Interviewer: The target is a putative bacterial CheA signal transduction histidine kinase, possibly just one domain of it: MGARSDLDSTFDYEIVDEFLEHYSMMVDSMDIMIIDLSKPNMYEQSIDELFRVFHNIKSASSYLKISQMAKLAAFVEDALENIRTNHSSANEETINWLLEISDMFNAWKNDLTLDKELSRIKFSLLKLPDLENN

The starting nanobody, numbered sequentially along its chain, is: EVQLVESGGGLVQAGGSLRLSCAASGSISPYSLNRWYRQAPGKQRELVASISLRGRIKYVDSVKGRFTISRDNAENTLYLQMNSLKPEDTAVYYCWDFDFFAFFKEYWGQGTQVTVSS

In silico complex, binder last:
Amino acid sequence: MGARSDLDSTFDYEIVDEFLEHYSMMVDSMDIMIIDLSKPNMYEQSIDELFRVFHNIKSASSYLKISQMAKLAAFVEDALENIRTNHSSANEETINWLLEISDMFNAWKNDLTLDKELSRIKFSLLKLPDLENN
Amino acid sequence: EVQLVESGGGLVQAGGSLRLSCAASGSISPYSLNRWYRQAPGKQRELVASISLRGRIKYVDSVKGRFTISRDNAENTLYLQMNSLKPEDTAVYYCWDFDFFAFFKEYWGQGTQVTVSS
């Protein structure tokens, strides 16, 4: 039984369906927000939007008991809060890490859409990039 | 937190109309799934109508063509227009909100009685 079927068997179908649509929209927009972190005039808006995206995903995945997704979203949210609080820009290493994070969330989007087992988290994503360089 | 208060219930003769309102203390967010449920005496609570985040509307078959759900986000209000009422529509009607924006949880109103006399 795939991940979508597991959700539908446990939770209200309409809630799961609306979550997946909202989740898909957020994931489809991630790369643009991440790339915009490199643009001085877009940085503050983009870091705030990314923080909200991962906060929402953390909350939704916690409710739906998607443990891996909730843990990674919380990890990324914490990193974004550090960047937002202590830096006025994101270095190249951070941007590359966030693009790999986006790939992971895209893989989960595809798994849910196709009713597959959720892909495992790539271990390298759980190591923060050097936020202080450059 | 969201608080929901229903109004507009009452006694009406068969064939009549009522309009239920559900006012929210907080914003009814564009990220809300909203529903009306009803519970007749001795029966389980049943879904009557829903309106999704994107405005997709669903009804239980027994009310299709007679009831209309709508939502006014500017006024933080959910509505159920009930036409051609039948005695079997007699129930306590509850509004329901699921917030996808901040809280990811459901909220219930206290209910409003609708009684349809034959």
């Amino acid at each position: 039984m795939g991940a979508r079927s597991d959700l539908d068997s446990t939770f209200d179908y309409e809630i799961v369906d609306e979550f997946l649509e909202h989740y898909s929209m957020m994931v489809d927009s991630m790369d643009i927000m991440i790339i915009d972190l490199s643009k001085p005039n877009m940085y503050e808006q983009s870091i705030d939007e990314l923080f909200r995206v991962f906060h929402n995903i953390k909350s939704a995945s916690s409710y739906l008991k998607i443990s891996q997704m909730a843990k990674l979203a919380a990890f990324v949210e914490d990193a974004l809060e550090n960047i937002r609080t202590n830096h006025s820009s994101a270095n190249e290493e951070t941007i590359n890490w966030l693009l790999e994070i986006s790939d992971m969330f895209n893989a989960w989007k595809n798994d849910l859409t196709l009713d597959k087992e959720l892909s495992r988290i790539k271990f390298s994503l759980l190591k923060l990039p050097d936020l202080e360089n450059n | 937190e969201v608080q929901l208060v229903e109004s507009g219930g009452g006694l009406v003769q068969a064939g009549g109309s009522l309009r239920l309102s559900c006012a929210a203390s907080g914003s009814i967010s564009p990220y809300s799934l909203n529903r009306w449920y009803r519970q007749a005496p001795g029966k389980q609570r049943e879904l009557v109508a829903s309106i999704s985040l994107r405005g997709r509307i669903k009804y239980v078959d027994s009310v299709k063509g007679r009831f209309t759900i709508s939502r006014d986000n500017a006024e933080n209000t959910l509505y159920l227009q009930m036409n051609s009422l039948k005695p079997e529509d007699t129930a306590v009607y509850y509004c329901w909100d699921f917030d996808f924006f901040a809280f990811f949880k459901e909220y219930w109103g206290q209910g409003t009685q609708v009684t349809v006399s034959s």

Designer: All structures and effects here come from computer prediction, and real binding may differ.

Interviewer: The first mutant combines Y31F and L33E in CDR1 with F104Y in CDR3. The binder's Tyr31 touches target His22, Leu33 touches Glu14, and Phe104 lies against Asn56, Ser59, Ala60 and Tyr63. Is predicted binding better or worse?

Designer: Worse, with no reliable bound arrangement. Glu33 might repel target Glu14, but the swaps can't be judged separately.

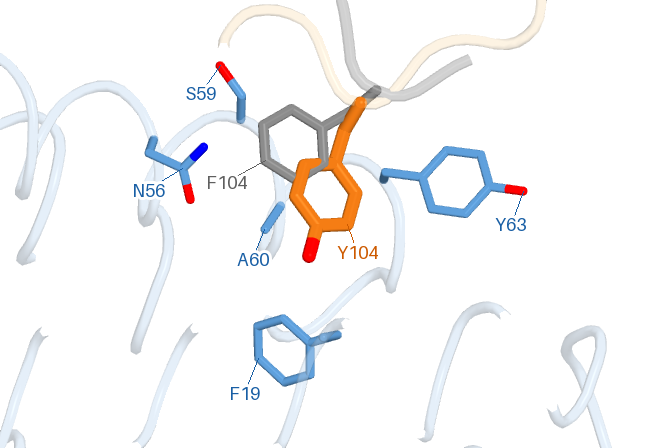
F104Y beside target Phe19, Asn56, Ser59, Ala60 and Tyr63, with the old side chain gray, the new one orange and target residues blue. Only one of the repeated predictions is pictured each time, with dashes for its possible hydrogen bonds; the text goes by what most predictions agree on, which may be fewer bonds.

Interviewer: Is K58L with F98A predicted to be an improvement? Lys58 in CDR2 grazes target Glu14, and Phe98 in CDR3 rests on Ile15 and Tyr63.

Designer: No, a step backward, and the placement is uncertain. Alanine may be too small to cover that hydrophobic patch, though losing lysine's charge could also matter.

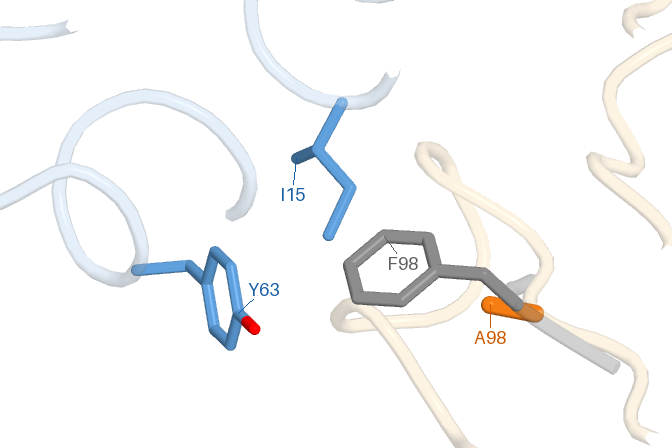
F98A beside target Ile15 and Tyr63.

Interviewer: Evaluate F98L alone, at that same Ile15 and Tyr63 patch: better binder, worse or equivalent?

Designer: A worse binder, by prediction. Leucine keeps the hydrophobic character, but no dependable complex emerges to explain the drop.

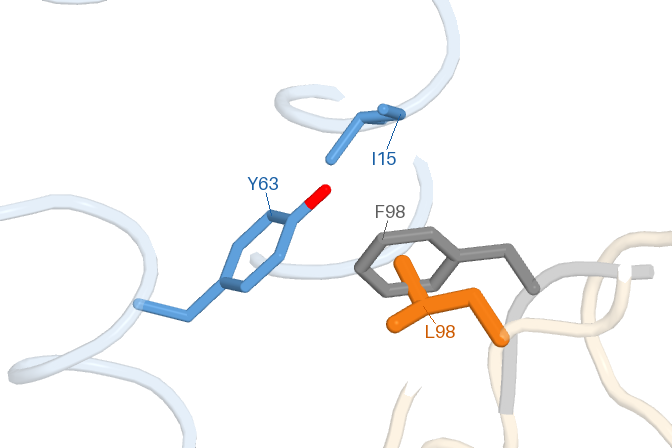
F98L beside target Ile15 and Tyr63.

Interviewer: What's the verdict on S52I, L53V and F104Y? Ser52 and Leu53 in CDR2 both meet target Glu18, while Phe104 covers Asn56, Ser59, Ala60 and Tyr63.

Designer: Unfavorable: weaker predicted binding. The docking is too doubtful to single out a swap, so the starting design remains the running best.

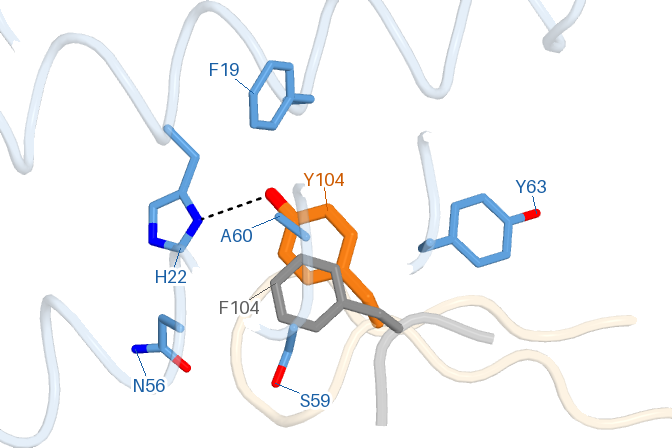
F104Y beside target Phe19, His22, Asn56, Ser59, Ala60 and Tyr63.

Interviewer: True or false: F101G boosts predicted affinity. Phe101 in CDR3 only brushes target Asn56.

Designer: True, and this becomes the running best. The Gly101 backbone hydrogen-bonds to Asn56, although binder Arg54 loses touch with target Met25. Dropping a bulky, little-used ring probably lets the loop settle closer.

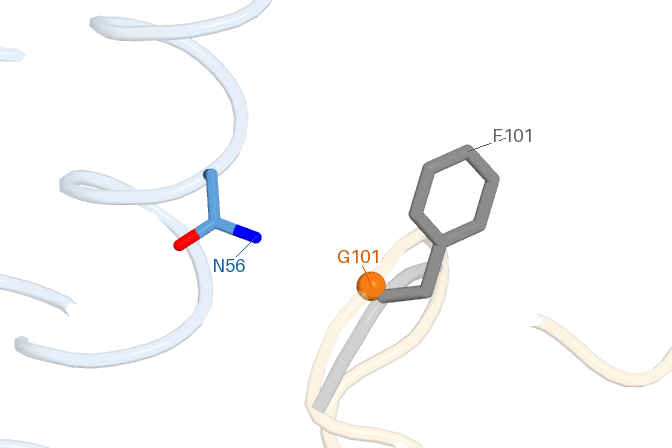
F101G beside target Asn56.

Interviewer: On that background, Phe98 still contacts target Ile15 and Tyr63. Does F98L leave binding better or worse?

Designer: Much worse in the prediction, and again without a trustworthy pose to show why. Phe98 stays.

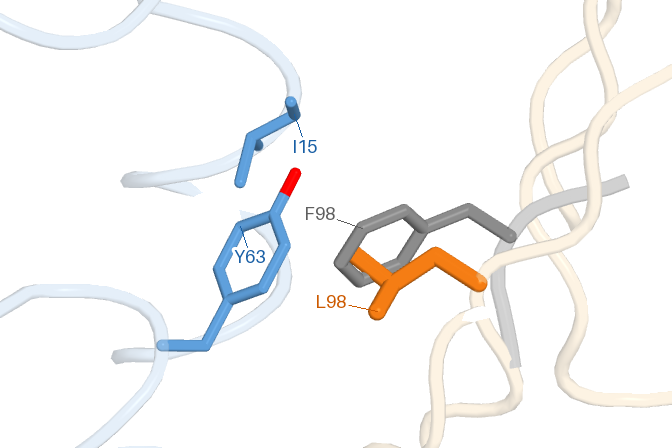
F98L beside target Ile15 and Tyr63.

Interviewer: Are L53F and F104Y together predicted to improve on the running best? Leu53 touches target Glu18, and Phe104 now touches Ser59 and Ala60.

Designer: Yes, an improvement, and both carry forward. Phe53 reaches His22 as well as Glu18, and Tyr104 adds Tyr63. The larger side chains plausibly cover more of the helical surface, but neither can claim the gain alone.

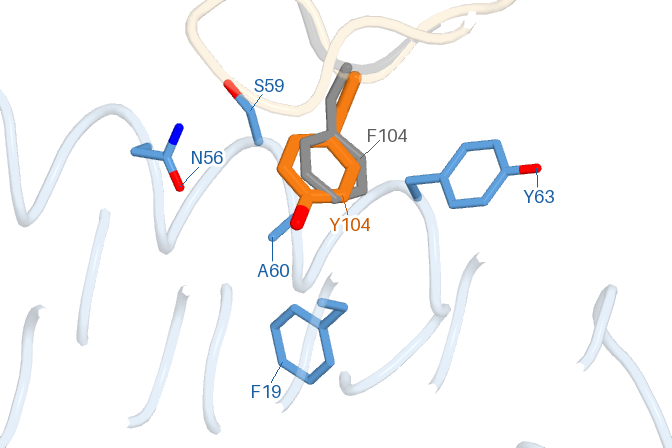
F104Y beside target Phe19, Asn56, Ser59, Ala60 and Tyr63.

Interviewer: Evaluate I57K, F103G and Y104M. Ile57 in CDR2 and Phe103 in CDR3 make no lasting target contact, while Tyr104 sits on Ser59, Ala60 and Tyr63.

Designer: A better predicted binder, and the new running best. Lys57 also makes no lasting contact, Gly103 skims Asn56 and Ser59, and Met104 lies on Ala60 and Tyr63. Elsewhere, Leu33 reaches target Glu18, and Phe53 gains a backbone hydrogen bond to Glu18 and contact with Glu21. The backbone bonds from Phe100 and Gly101 to Asn56 disappear. A less bulky CDR3 may let the whole binder reseat, though the credit belongs to the combination.

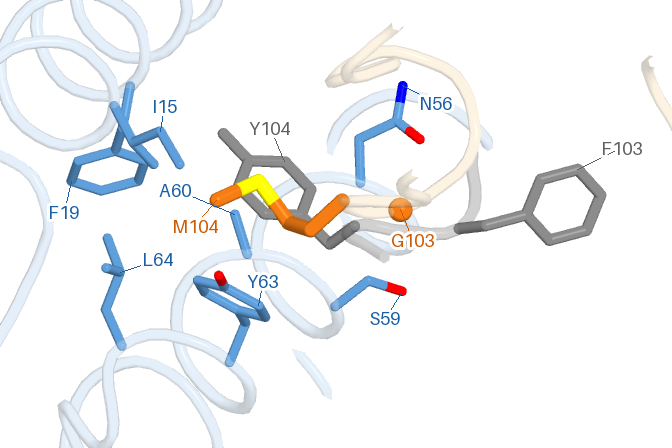
Y104M and F103G beside target Ile15, Phe19, Asn56, Ser59, Ala60, Tyr63 and Leu64.

Interviewer: What's the verdict on S52N with G103D? Ser52 lightly touches target Glu18, and Gly103 does the same to Asn56 and Ser59.

Designer: Strongly unfavorable for predicted binding. Asn52 packs against Glu18 and hydrogen-bonds to it, and Met104 picks up Ser59. However, Phe53 loses its backbone bond to Glu18, and Asp103 holds no steady contact. Aspartate may fit poorly where glycine lets the loop approach, or asparagine may disturb its neighbor. An added hydrogen bond doesn't guarantee a gain.

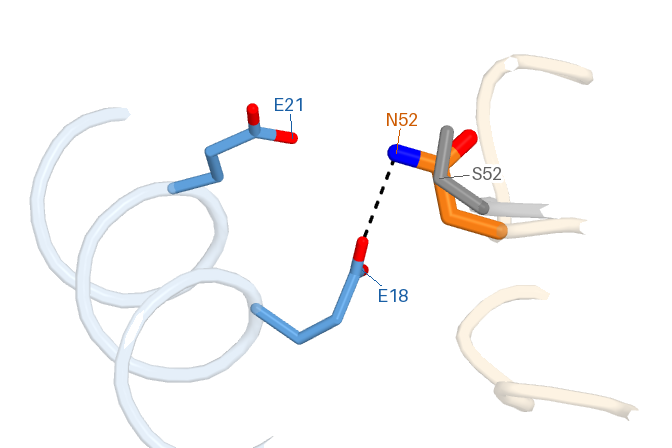
S52N beside target Glu18 and Glu21.

Interviewer: True or false: F53L raises predicted affinity. Phe53 currently spans target Glu18, Glu21, His22 and Met25, with its backbone bonded to Glu18.

Designer: False; it falls sharply. Leu53 keeps the bond and the Glu18 contact but misses the other residues, and binder Phe100 loses His22. With this swap isolated, the ring's reach along the helix looks important.

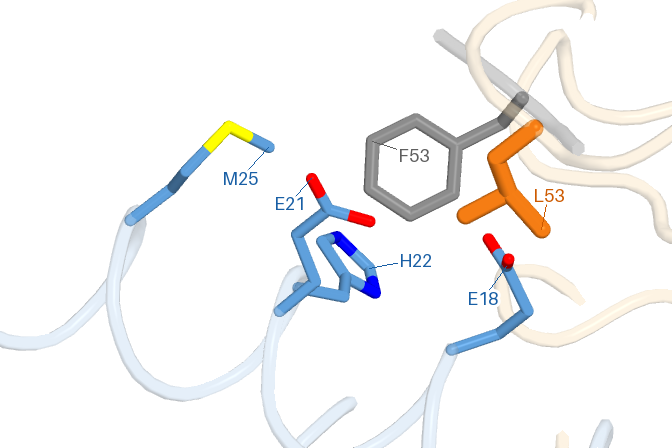
F53L beside target Glu18, Glu21, His22 and Met25.

Interviewer: Do Y31K and L33I leave binding better or worse than the running best? Tyr31 rests on target His22, and Leu33 on Glu14 and Glu18.

Designer: Far worse, as modelled, with no convincing placement. Losing the aromatic contact with His22 could hurt, as could changing the branching at position 33.

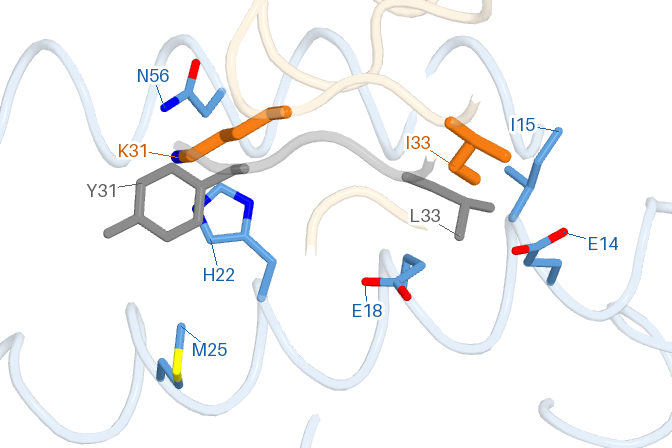
L33I and Y31K beside target Glu14, Ile15, Glu18, His22, Met25 and Asn56.

Interviewer: In the present running best, Phe98 still lies on target Ile15 and Tyr63. Is F98L predicted to be an improvement here?

Designer: Yes, and it carries forward. Leu98 keeps both contacts. Tyr31 gains target Met25, Leu33 gains Ile15, and Phe100 recovers its backbone bond to Asn56 while giving up Ile15. This swap loses on the earlier backgrounds, so its value seems to depend on its surroundings. Perhaps the smaller side chain fits only once the loops have reseated.

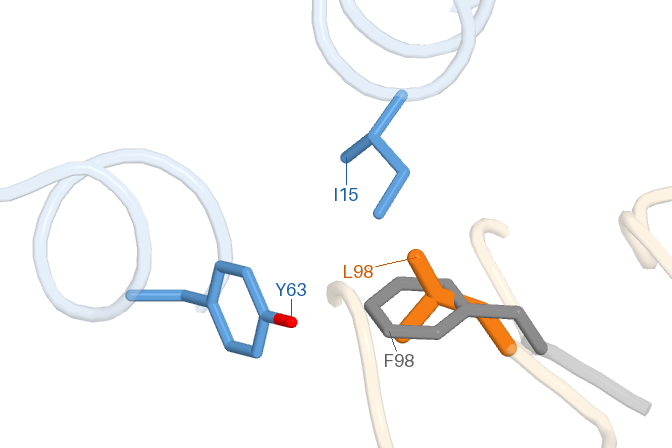
F98L beside target Ile15 and Tyr63.

Interviewer: Evaluate S52H with F100R. Ser52 just grazes target Glu18. Phe100 in CDR3 contacts Glu18, Phe19 and His22, and its backbone bonds to Asn56.

Designer: A much worse predicted binder, with no credible docking. Arginine might seem suited to Glu18, but it could put a charge against hydrophobic Phe19. Histidine may also crowd position 52, so the cause stays open.

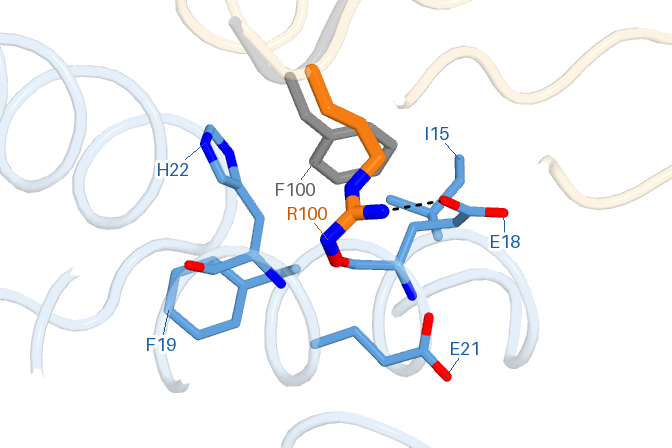
F100R beside target Ile15, Glu18, Phe19, Glu21 and His22.

Interviewer: What's the verdict on R35H? Arg35, in CDR1, forms salt bridges with target Asp12 and Glu14.

Designer: Unfavorable: far weaker predicted binding. His35 manages only a hydrogen bond to Glu14. Leu33 also loses target Ile15, Leu98 loses Tyr63, and Phe53 loses its backbone bond to Glu18. Shorter and mostly uncharged, histidine probably cannot anchor the acidic pair as arginine does.

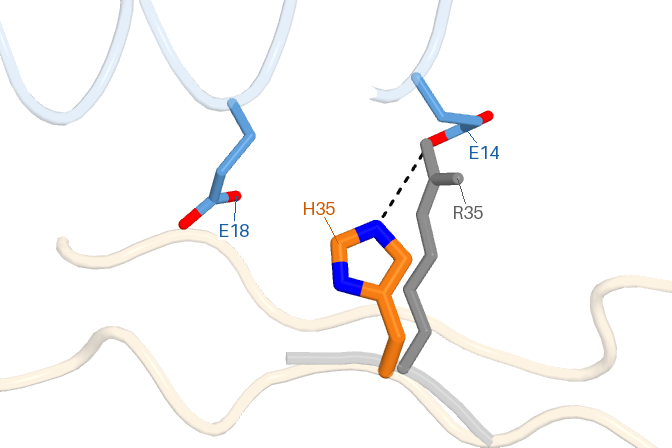
R35H beside target Glu14 and Glu18, with the old binder laid onto the new pose.

Interviewer: True or false: L33I alone boosts predicted affinity. Leu33 now nestles against target Glu14, Ile15 and Glu18.

Designer: False; it goes down. Ile33 touches the same residues, and Ser52 and Arg54 gain packing and a salt bridge, respectively, with Glu18. But Phe53 loses Met25, and Arg56 loses its salt bridge to Glu21. Branching nearer the backbone may nudge CDR2 into a poorer position.

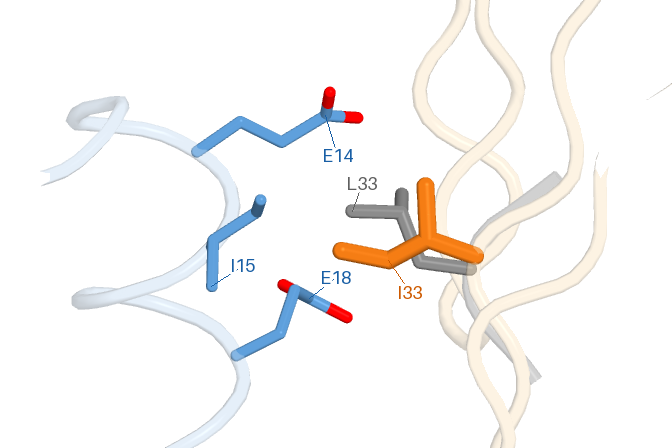
L33I beside target Glu14, Ile15 and Glu18.

Interviewer: Does F100M leave binding better or worse? Phe100 meets target Glu18, Phe19 and His22, with its backbone bond to Asn56.

Designer: Neither; predicted binding is about equal, so Phe100 stays. Met100 loses Phe19 but keeps the rest, suggesting that a sizeable nonpolar side chain can serve without a ring.

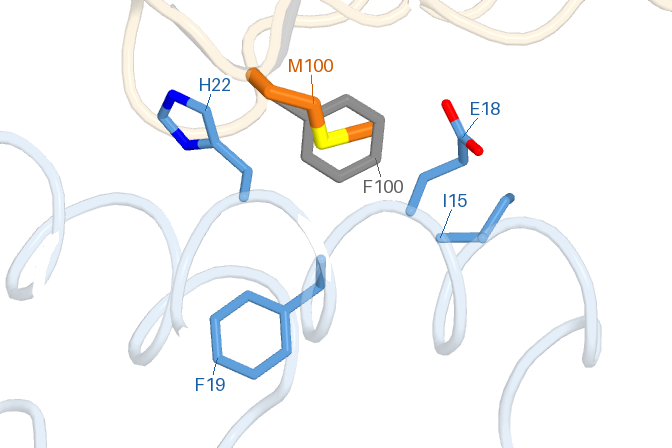
F100M beside target Ile15, Glu18, Phe19 and His22.

Interviewer: Which design is best overall?

Designer: The one carrying L53F, I57K, F98L, F101G, F103G and F104M. It is predicted to bind far better than the start, with a confidently modelled interface: EVQLVESGGGLVQAGGSLRLSCAASGSISPYSLNRWYRQAPGKQRELVASISFRGRKKYVDSVKGRFTISRDNAENTLYLQMNSLKPEDTAVYYCWDLDFGAGMKEYWGQGTQVTVSS

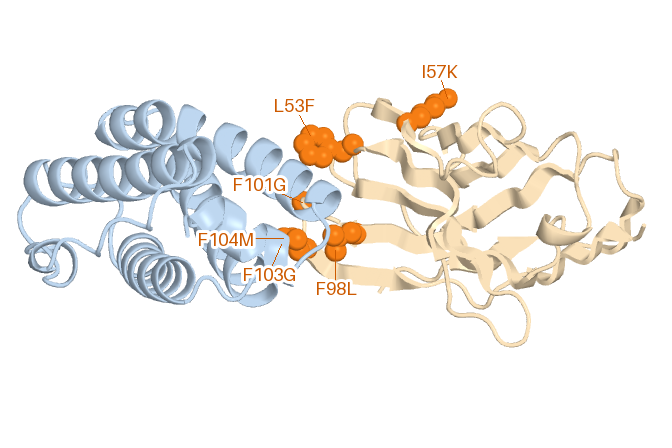
The whole final complex, with the target pale blue, the binder pale orange and side chains that differ from the start as orange spheres.

Interviewer: What does this target want from a binder?

Designer: The predictions favor positive charges and hydrogen bonds facing its acidic residues. Binder Arg35 pairs with target Asp12 and Glu14, Ser50 bonds to Glu14, Arg54 pairs with Glu21, and Arg56 with Glu18 and Glu21.

They also favor well-fitted nonpolar coverage. Binder Phe53 stretches from target Glu18 to Met25, and Tyr31 covers His22 and Met25. Leu33, Trp96 and Leu98 gather around Ile15, position 100 takes phenylalanine or methionine, and Met104 contacts Phe19, Ala60, Tyr63 and Leu64. Glycines at binder positions 101 and 103 appear to bring the backbone close enough to bond with target Asn56, Ser59 and Ala60.

The predictions argue against histidine at 35, leucine at 53 and isoleucine at 33. New charges at 31, 33, 100 or 103 look doubtful too, though they appear only alongside other swaps. And leucine at 98 is favored only once the surrounding loops have changed.